How can a small helical protein grip a surface made of exposed strands and loops? This site on a DUF6299 domain-containing protein mixes greasy side chains with glycines, which offer only backbone, and with polar groups that are costly to bury without a partner. The effects described here, like the structures, come from computed assessments of the interface rather than from experiment.

Target: MSSRPALATAAGATLLLLAAGPAAPAEPYETVSVDPTGRVAADGAVTLSGTYRCTGGTGPVFVSSSVGQGSPTVKHGIGGTRAVCDGMDHRWENTGKPTPGHLKPGAARGEATLMELRPEGGLPLPRFHAAQQQDITLTEG

Starting minibinder: DIIKEMKKIEKKENFAEYFSFPYEQYLKKVKKYIKKNPKMSEKEIKKLKKKFSESLRKMKRQAFSNLQ

Co-folded model of the target and the binder:
Amino acid sequence: MSSRPALATAAGATLLLLAAGPAAPAEPYETVSVDPTGRVAADGAVTLSGTYRCTGGTGPVFVSSSVGQGSPTVKHGIGGTRAVCDGMDHRWENTGKPTPGHLKPGAARGEATLMELRPEGGLPLPRFHAAQQQDITLTEG
Amino acid sequence: DIIKEMKKIEKKENFAEYFSFPYEQYLKKVKKYIKKNPKMSEKEIKKLKKKFSESLRKMKRQAFSNLQ
């Protein structure tokens, strides 16, 4: 195990890390991604996957996903998964069966959202924490 | 029948055929709310319909965000 003179490199970075800009990052670090590859099974089931990170909220949060091919106005919902919003990176995977014959192997457009159902006087209101649209490829299986 | 009215709103917003797990959870909670409040006033029903329409439009906008 070799020791490195990391002290010399860390010294400059340490001064910068005095959090000279800590007041600036009040930005939410919430994100969601769609993997570039999804799957379409012989029975028409489509599986999408990706990553997410979210924080807080007063209601349940879901990773909602959809996929479309051909016309840009057509999208099919592909399941949903309950999100864990603890500020850490997590993976998601949704499987659904859109109307048969609409999705085939090949190029597609995927979308994922982090959607909260926030209660307002007992009624849920959707609030979106993050979204991503991604050109993806659907593969057989 | 408020459930029937809500289905008309869903159709008017052209949201039919687009079911996902979060939308199913949303509907479950709205139906539960209606069951807990069986004698809502006309004003309360109008408010519920408006909130339902707004929620469908938000979900539709997010689901079709690349459609403009």
């Amino acid at each position: 195990m070799s020791s490195r003179p990391a002290l010399a490199t860390a010294a400059g970075a340490t001064l910068l890390l005095l959090a000279a800009g800590p007041a600036a990052p009040a930005e939410p670090y919430e994100t969601v991604s769609v993997d570039p590859t999804g799957r379409v099974a012989a029975d028409g089931a489509v599986t999408l996957s990706g990553t997410y990170r979210c924080t807080g909220g007063t209601g349940p949060v879901f990773v909602s996903s959809s996929v479309g091919q051909g016309s840009p106005t057509v999208k099919h919902g592909i399941g949903g998964t309950r999100a864990v919003c603890d500020g850490m990176d997590h993976r998601w995977e949704n499987t659904g069966k859109p109307t048969p014959g609409h999705l085939k192997p090949g190029a597609a457009r995927g979308e994922a959202t982090l959607m909260e159902l926030r209660p307002e006087g007992g009624l849920p209101l959707p609030r979106f924490h993050a979204a991503q649209q991604q050109d993806i490829t659907l593969t057989e299986g | 029948d408020i459930i029937k009215e809500m289905k008309k709103i869903e159709k008017k917003e052209n949201f039919a055929e687009y079911f996902s797990f979060p939308y199913e959870q949303y509907l479950k909670k709205v139906k539960k709310y209606i069951k807990k409040n069986p004698k809502m006033s006309e004003k309360e029903i109008k408010k519920l319909k408006k909130k339902f329409s707004e929620s469908l439009r938000k979900m539709k906008r997010q689901a079709f965000s690349n459609l403009q």

Every change is in the binder, and target residues are marked as such. The starting design is the first lead, meeting the target mainly through helices 2 and 3.

## Mutant 1

Binder Val30 touches target Pro124, Lys58 target Pro126 and Phe128, Asn66 target Gln133, and Leu67 target Thr73. What does Val30Tyr/Lys58Met/Asn66Phe/Leu67Tyr do?

Prediction: The set is neutral. Tyr30 adds target Leu123, but Met58 loses target Phe128, the aromatics at 66 and 67 find no lasting partner, and Ala63 loses its backbone hydrogen bond to target Lys75. Gains and losses may cancel.

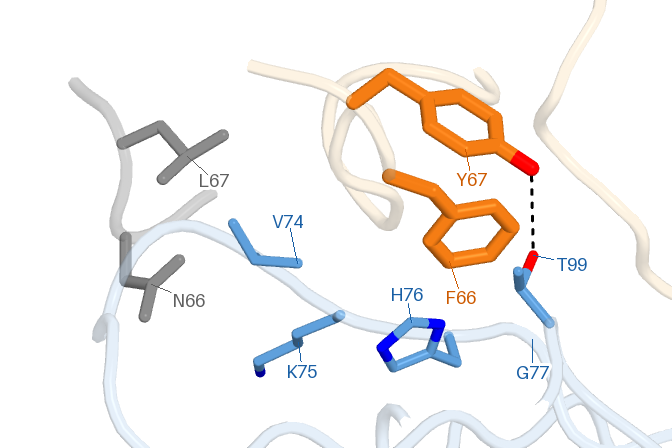
Asn66Phe/Leu67Tyr near target Lys75 and His76, with old side chains gray, new ones orange and target residues blue. Throughout, dashed lines are the polar contacts of just the one model drawn; the text goes by what most predictions agree on, which may be fewer bonds.

## Mutant 2

Phe21 rests on target Phe62, Gly79 and Gly80, Lys51 grazes target Glu120 and Leu123, and Met59 meets target Met115 and Pro126. How does Phe21Tyr/Lys51Pro/Met59Phe fare?

Prediction: It is deleterious, with no reliable placement on the target. Proline within helix 3 is a plausible cause, since it cannot donate a backbone hydrogen bond.

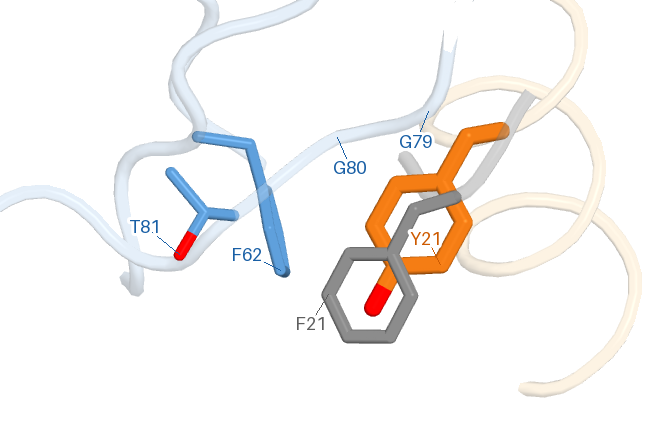
Phe21Tyr beside target Phe62, Gly79 and Gly80.

## Mutant 3

Phe21 covers the target's glycine pair, Phe64 touches target Thr73, and Asn66 target Gln133. What follows from Phe21Pro/Phe64His/Asn66Met?

Prediction: Modelled binding diminishes, and the docking becomes uncertain. Proline probably cannot replace a flat ring lying against exposed backbone, though the other changes may contribute.

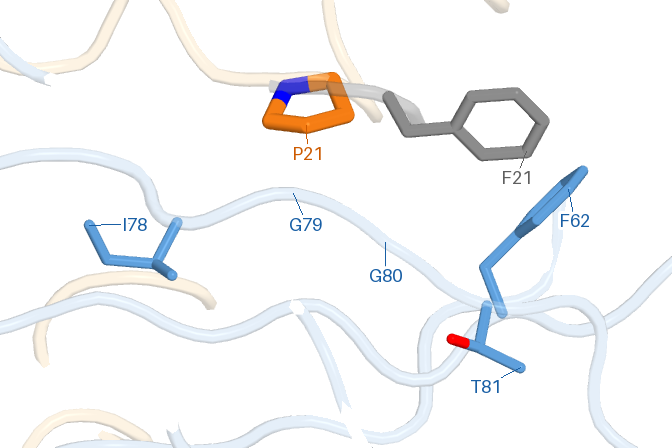
Phe21Pro near target Phe62, Gly79 and Gly80.

## Mutant 4

Loop residue Tyr18 leans on target Lys75, Lys29 on target Pro124, and Phe64 on target Thr73. How does Tyr18Leu/Lys29Trp/Phe64Glu compare?

Prediction: It is inferior by the score and has no dependable pose. Removing aromatic contacts or crowding position 29 could each be responsible.

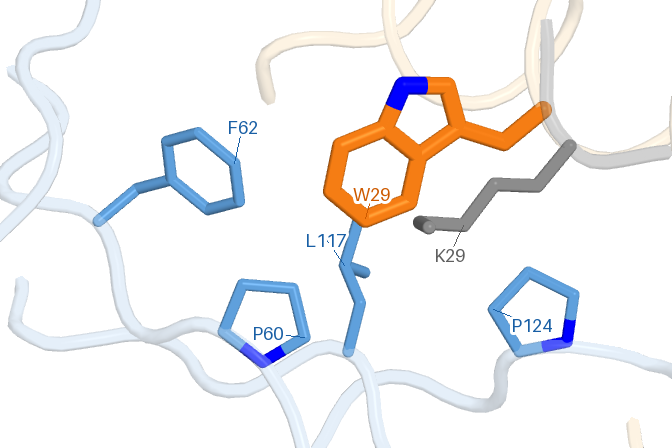
Lys29Trp near target Leu117 and Pro124.

## Mutant 5

Tyr18 contacts target Lys75, Lys29 target Pro124, Gln62 target Thr113 and Phe128, and Leu67 target Thr73. What about Tyr18Glu/Lys29Glu/Gln62Met/Leu67Ser?

Prediction: The effect is neutral. Glu29 keeps target Pro124 and Met62 keeps target Phe128, while Glu18 and Ser67 only brush the surface and Ala63 loses its hydrogen bond. These edge contacts appear dispensable.

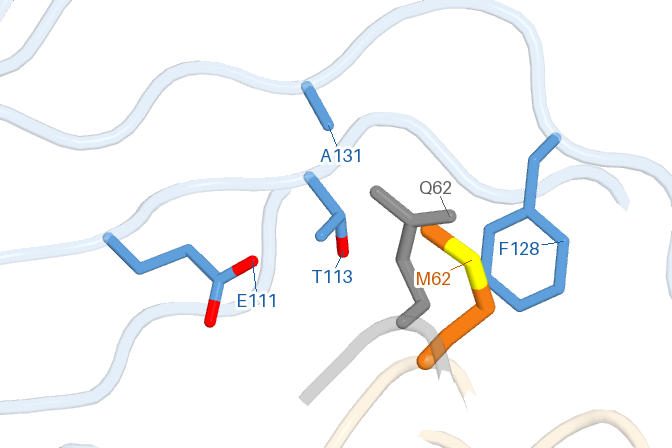
Gln62Met near target Thr113 and Phe128.

## Mutant 6

Phe21 lies on the target glycines, Tyr33 on target Gly122 and Leu123, and Leu48 on target Leu123, while Ser65 skims target Lys75, Glu111 and Gln133. What is expected of Phe21Tyr/Tyr33Leu/Leu48Ile/Ser65Tyr?

Prediction: The combination is deleterious, leaving the binder's position unresolved. Reshaping both partners of target Leu123 may loosen that loop contact. Tyr21 recurs from mutant 2, again without being isolated.

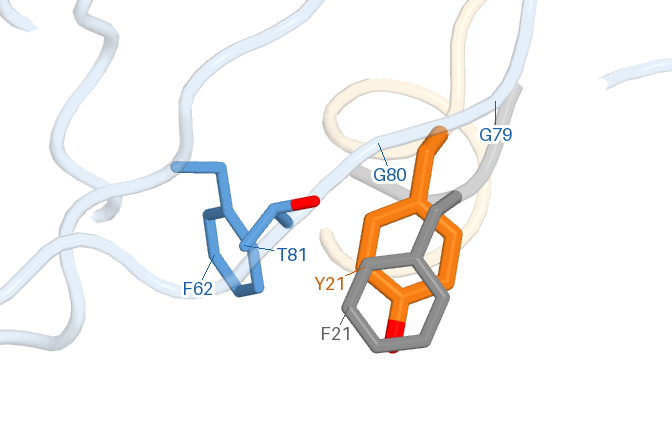
Phe21Tyr against target Phe62, Gly79 and Gly80.

## Mutant 7

Gln62, in helix 3, touches target Thr113 and Phe128. What does Gln62Met do alone?

Prediction: The score is essentially unchanged. Met62 retains target Phe128 and lets go of target Thr113, suggesting that the amide is not essential.

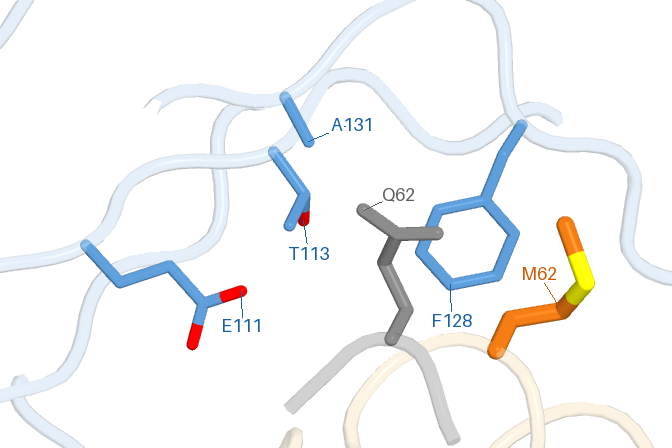
Gln62Met with target Thr113, Phe128 and Ala131.

## Mutant 8

Gln25 meets target Phe62, Tyr33 target Gly122 and Leu123, and Gln62 target Thr113 and Phe128. Ala63 hydrogen-bonds through its backbone to target Lys75. How does Gln25Met/Tyr33Met/Gln62Met/Ala63Glu perform?

Prediction: Binding is predicted to diminish, and no convincing complex emerges. Since Met62 alone is neutral, suspicion falls on the others, perhaps the lost ring at 33 or the added charge at 63.

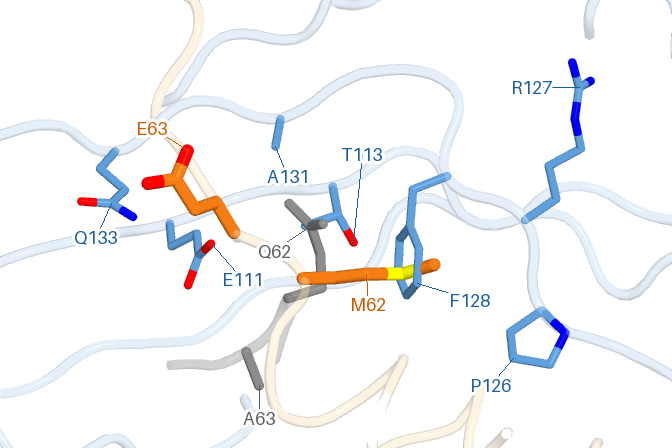
Gln62Met/Ala63Glu near target Glu111, Thr113 and Phe128.

## Mutant 9

Lys49, in helix 3, makes no lasting contact with the target. Does Lys49Glu matter?

Prediction: It is deleterious, and the pose becomes unreliable. The contacts do not explain this, although charge reversal might disturb the binder's own helices.

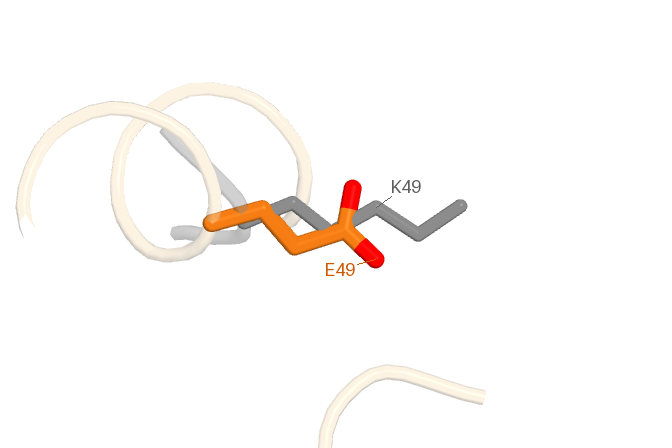
Lys49Glu, with no target residue close enough to draw.

## Mutant 10

Pro22 sits against target Phe62, Ser64 and Met115, and Tyr33 against target Gly122 and Leu123. Lys58 and Met59 share target Pro126. What results from Pro22Trp/Tyr33Ile/Lys58Phe/Met59Val?

Prediction: The mutant is inferior by the score, without a settled orientation. Tryptophan may be too bulky for the strand surface, and β-branched residues tend to weaken helices.

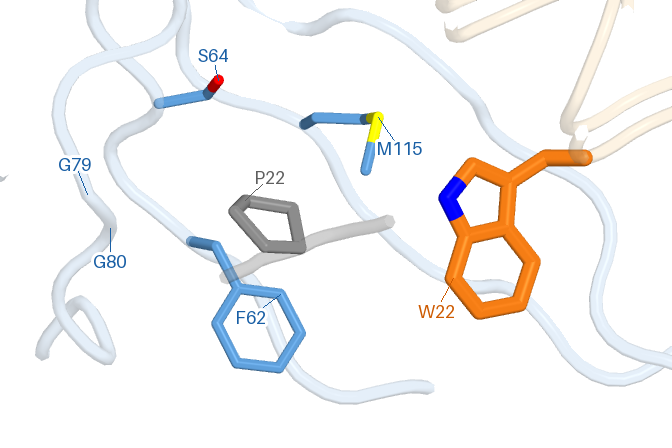
Pro22Trp facing target Phe62, Ser64 and Met115.

## Mutant 11

Val30, in helix 2, touches target Pro124. What is the effect of Val30Met?

Prediction: It is strongly beneficial and becomes the current lead. Met30 reaches target Leu123 as well as Pro124, while Pro22 slips off target Met115. Methionine is flexible and suits a helix better than valine, so it probably fits this greasy loop with little strain. Tyr30 reached the same residues in neutral mutant 1, so reach alone may not suffice.

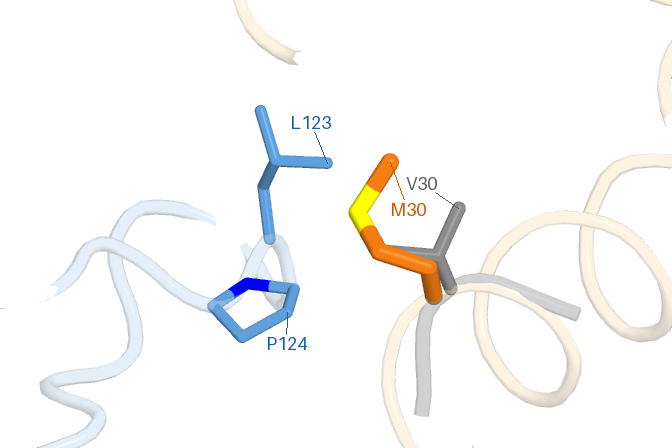
Val30Met beside target Leu123 and Pro124.

## Mutant 12

In the current lead, Pro22 touches target Phe62, Ser64 and Gly80, Met30 and Tyr33 share target Leu123, and Lys58 hydrogen-bonds to the backbone of target Pro126. How does Pro22Phe/Met30Ile/Tyr33Phe/Lys58Gln fare?

Prediction: It is strongly deleterious, with no trustworthy docking. Ile30 restores valine's branching and may undo the previous gain, while Gln58 may fall short of the target backbone.

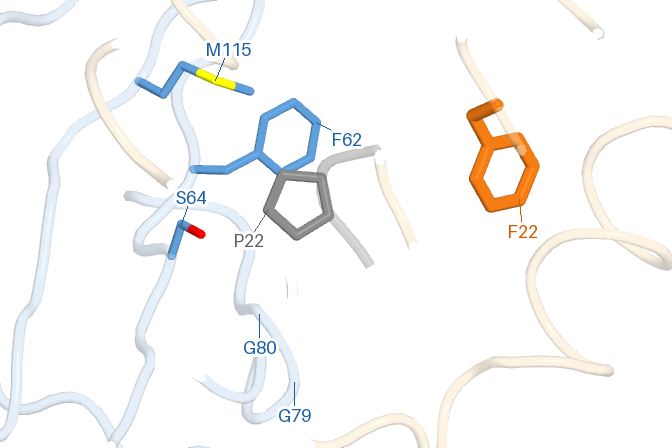
Pro22Phe near target Phe62, Ser64 and Gly80.

## Mutant 13

Glu17 grazes target Lys75, Pro22 faces target Ser64, Lys29 touches target Pro60, Leu117 and Pro124, and Tyr33 covers target Gly122 and Leu123. What does Glu17Ala/Pro22Lys/Lys29Gln/Tyr33Leu do?

Prediction: Computed binding diminishes sharply, and the arrangement is uncertain. Burying lysine's charge at 22 or removing the ring at 33 could be the cost.

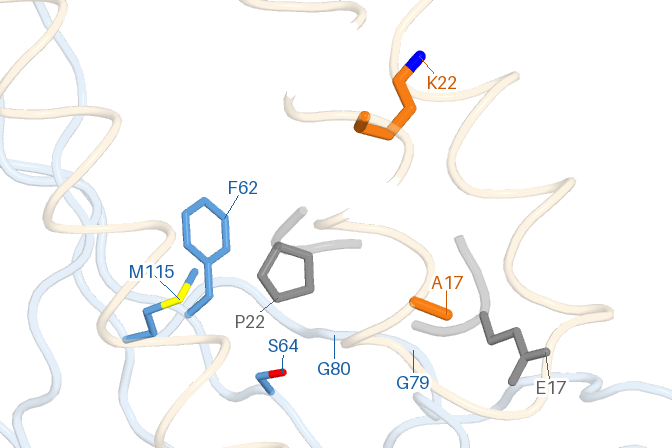
Glu17Ala/Pro22Lys, with target Phe62, Ser64 and Met115.

## Mutant 14

Pro22 contacts target Phe62, Ser64 and Gly80, while Tyr26 and Lys29 both touch target Leu117 and Pro124. How does Pro22Glu/Tyr26Phe/Lys29Glu compare?

Prediction: It is superior by the score and becomes the current lead. Glu22 hydrogen-bonds to target Ser64 and Thr113 and lies against target Met115. Phe26 meets target Leu117 and Pro126, and Glu29 keeps target Leu117 and Pro124. Lys51 gains target Leu125 as Lys58 leaves target Phe128. A carboxylate plausibly suits the target hydroxyls, and phenylalanine the nonpolar patch, but their contributions cannot be separated.

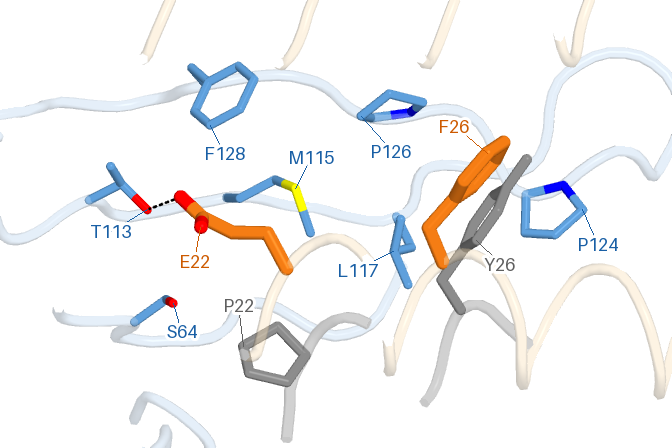
Pro22Glu/Tyr26Phe with target Ser64, Thr113, Leu117 and Pro126.

## Mutant 15

Loop residue Ser20 has no regular partner, Phe21 rests on target Phe62, Gly79 and Gly80, and Ala63 makes its backbone bond to target Lys75. What follows from Ser20Lys/Phe21Lys/Ala63Val?

Prediction: The set is strongly deleterious and cannot be placed reliably. Lysine is probably a poor substitute for a ring lying flat on glycines, although Val63 could also interfere.

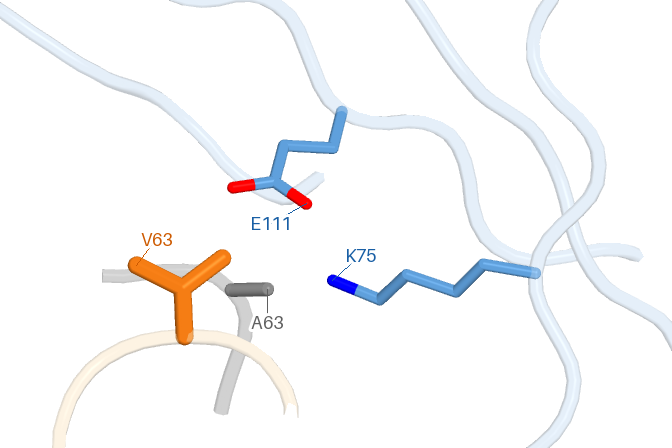
Ala63Val near target Lys75 and Glu111.

## Mutant 16

Met59 now lies against target Met115, Pro126 and Phe128. What does Met59Ile do?

Prediction: It is neutral, so Met59 stays. Ile59 keeps only target Pro126, while Leu67 picks up target Lys75. A shorter hydrophobic residue seems tolerable in this setting.

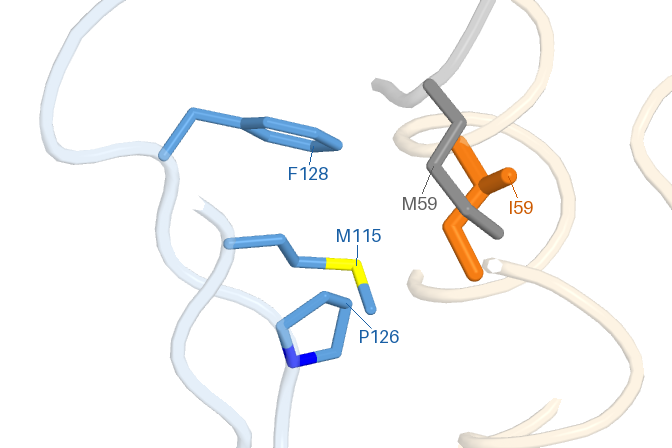
Met59Ile near target Met115, Pro126 and Phe128.

## Mutant 17

Gln25 touches target Phe62, Gln62 target Phe128, Asn66 target Gln133, and Leu67 target Pro72. What is expected of Gln25Phe/Gln62Met/Asn66Leu/Leu67Ser?

Prediction: The set is predicted to boost binding and becomes the current lead. Phe25 covers target Phe62 and Gly80, while Phe21 shifts off target Phe62 toward target Gly77 and Ile78. Met62 adds target Ala131. Leu66 nestles among target Glu111, Ala131, Gln132 and Gln133, with a backbone hydrogen bond to the last. Ser67 makes only glancing contacts, and Glu22 loses its bond to target Ser64. Broader nonpolar coverage probably helps. Met62 and Ser67 appeared in neutral mutants, which points toward Phe25 and Leu66 without proving either.

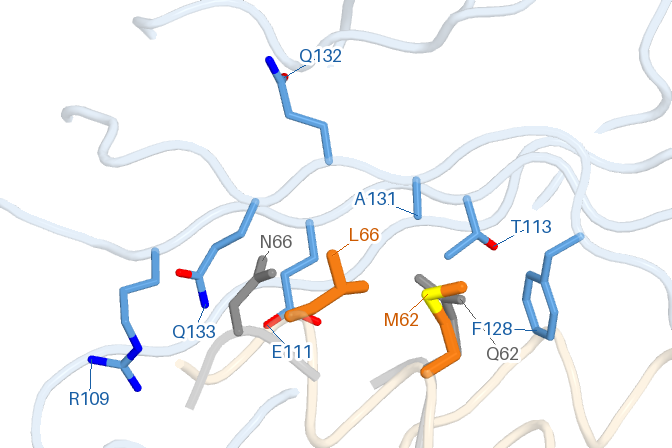
Gln62Met/Asn66Leu with target Glu111, Phe128, Ala131 and Gln133.

## Mutant 18

Phe26 meets target Leu117 and Pro126, Met30 target Pro124, and Leu66 the target strand around Gln133. Lys58 bonds to the backbone of target Pro126. How does Phe26Leu/Met30Ile/Lys58Asp/Leu66Asn perform?

Prediction: It is far inferior by the score, with no credible pose. Aspartate cannot donate lysine's hydrogen bond, and the other changes probably erode nonpolar packing.

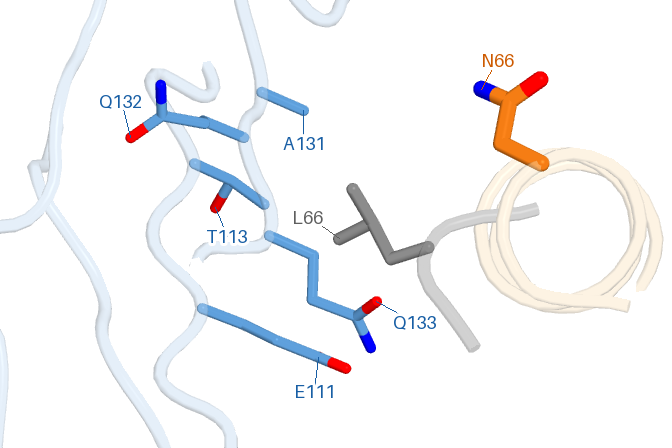
Leu66Asn near target Glu111, Ala131 and Gln133.

## Mutant 19

Loop residue Phe19 brushes target Gly77, Lys28 has no stable contact, and Met59 touches target Met115 and Phe128. What does Phe19Asn/Lys28Glu/Met59Ile do?

Prediction: It is strongly deleterious. Asn19 and Glu28 stay clear of the target, and Ile59 trades target Phe128 for Pro126. Phe21 loses target Gly77 and Ile78, and Met62 loses target Ala131. Because Ile59 was neutral in an earlier lead, Phe19 or Lys28 may help position helix 2, though Ile59 could also matter more here.

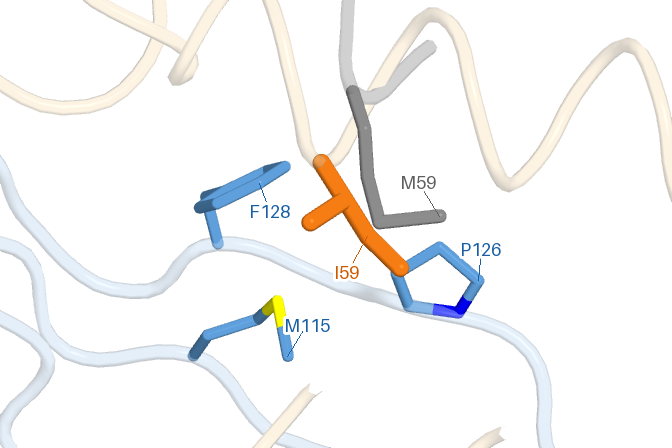
Met59Ile with target Met115, Pro126 and Phe128.

## The design and its site

The best design overall is mutant 17, which accumulates Pro22Glu/Gln25Phe/Tyr26Phe/Lys29Glu/Val30Met/Gln62Met/Asn66Leu/Leu67Ser. It is far superior to the start by the score, and its modelled interface is confident.

Final sequence: DIIKEMKKIEKKENFAEYFSFEYEFFLKEMKKYIKKNPKMSEKEIKKLKKKFSESLRKMKRMAFSLSQ

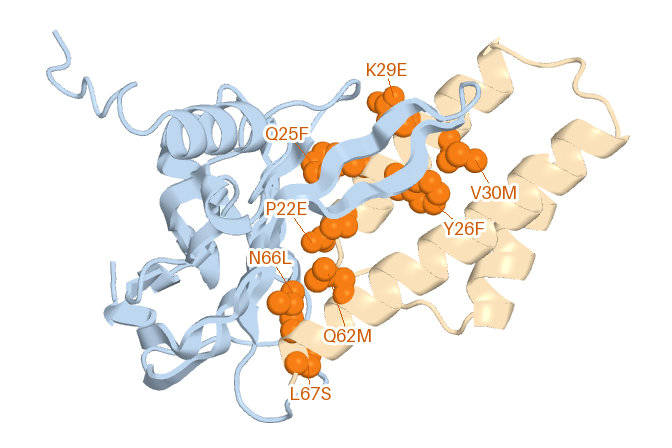
The whole final complex, with the target pale blue, the binder pale orange and side chains that differ from the start as orange spheres.

The predictions favor broad nonpolar coverage with a few well-placed hydrogen bonds. On helix 2, that means phenylalanines at 21 and 25 over target Gly77 to Gly80 and Phe62, and another at 26 against target Leu117 and Pro126. Glutamate at 22 pairs with target Thr113. Flexible Met30, the only change shown to help on its own, joins Glu29, Tyr33 and Leu48 around the target's Gly122 to Pro124 stretch.

On helix 3, the predictions favor a hydrogen-bond donor at 58 for the backbone of target Pro126, hydrophobic side chains at 59 and 62 near target Met115 and Phe128, and leucine at 66 beside target Ala131 to Gln133.

They disfavor replacing Phe21 or Tyr33, putting large rings or lysine at 22, isoleucine at 30, or proline within helix 3, although all these were tested alongside other changes. Charge reversals away from the interface also deserve caution, since Lys49Glu alone is predicted to diminish binding.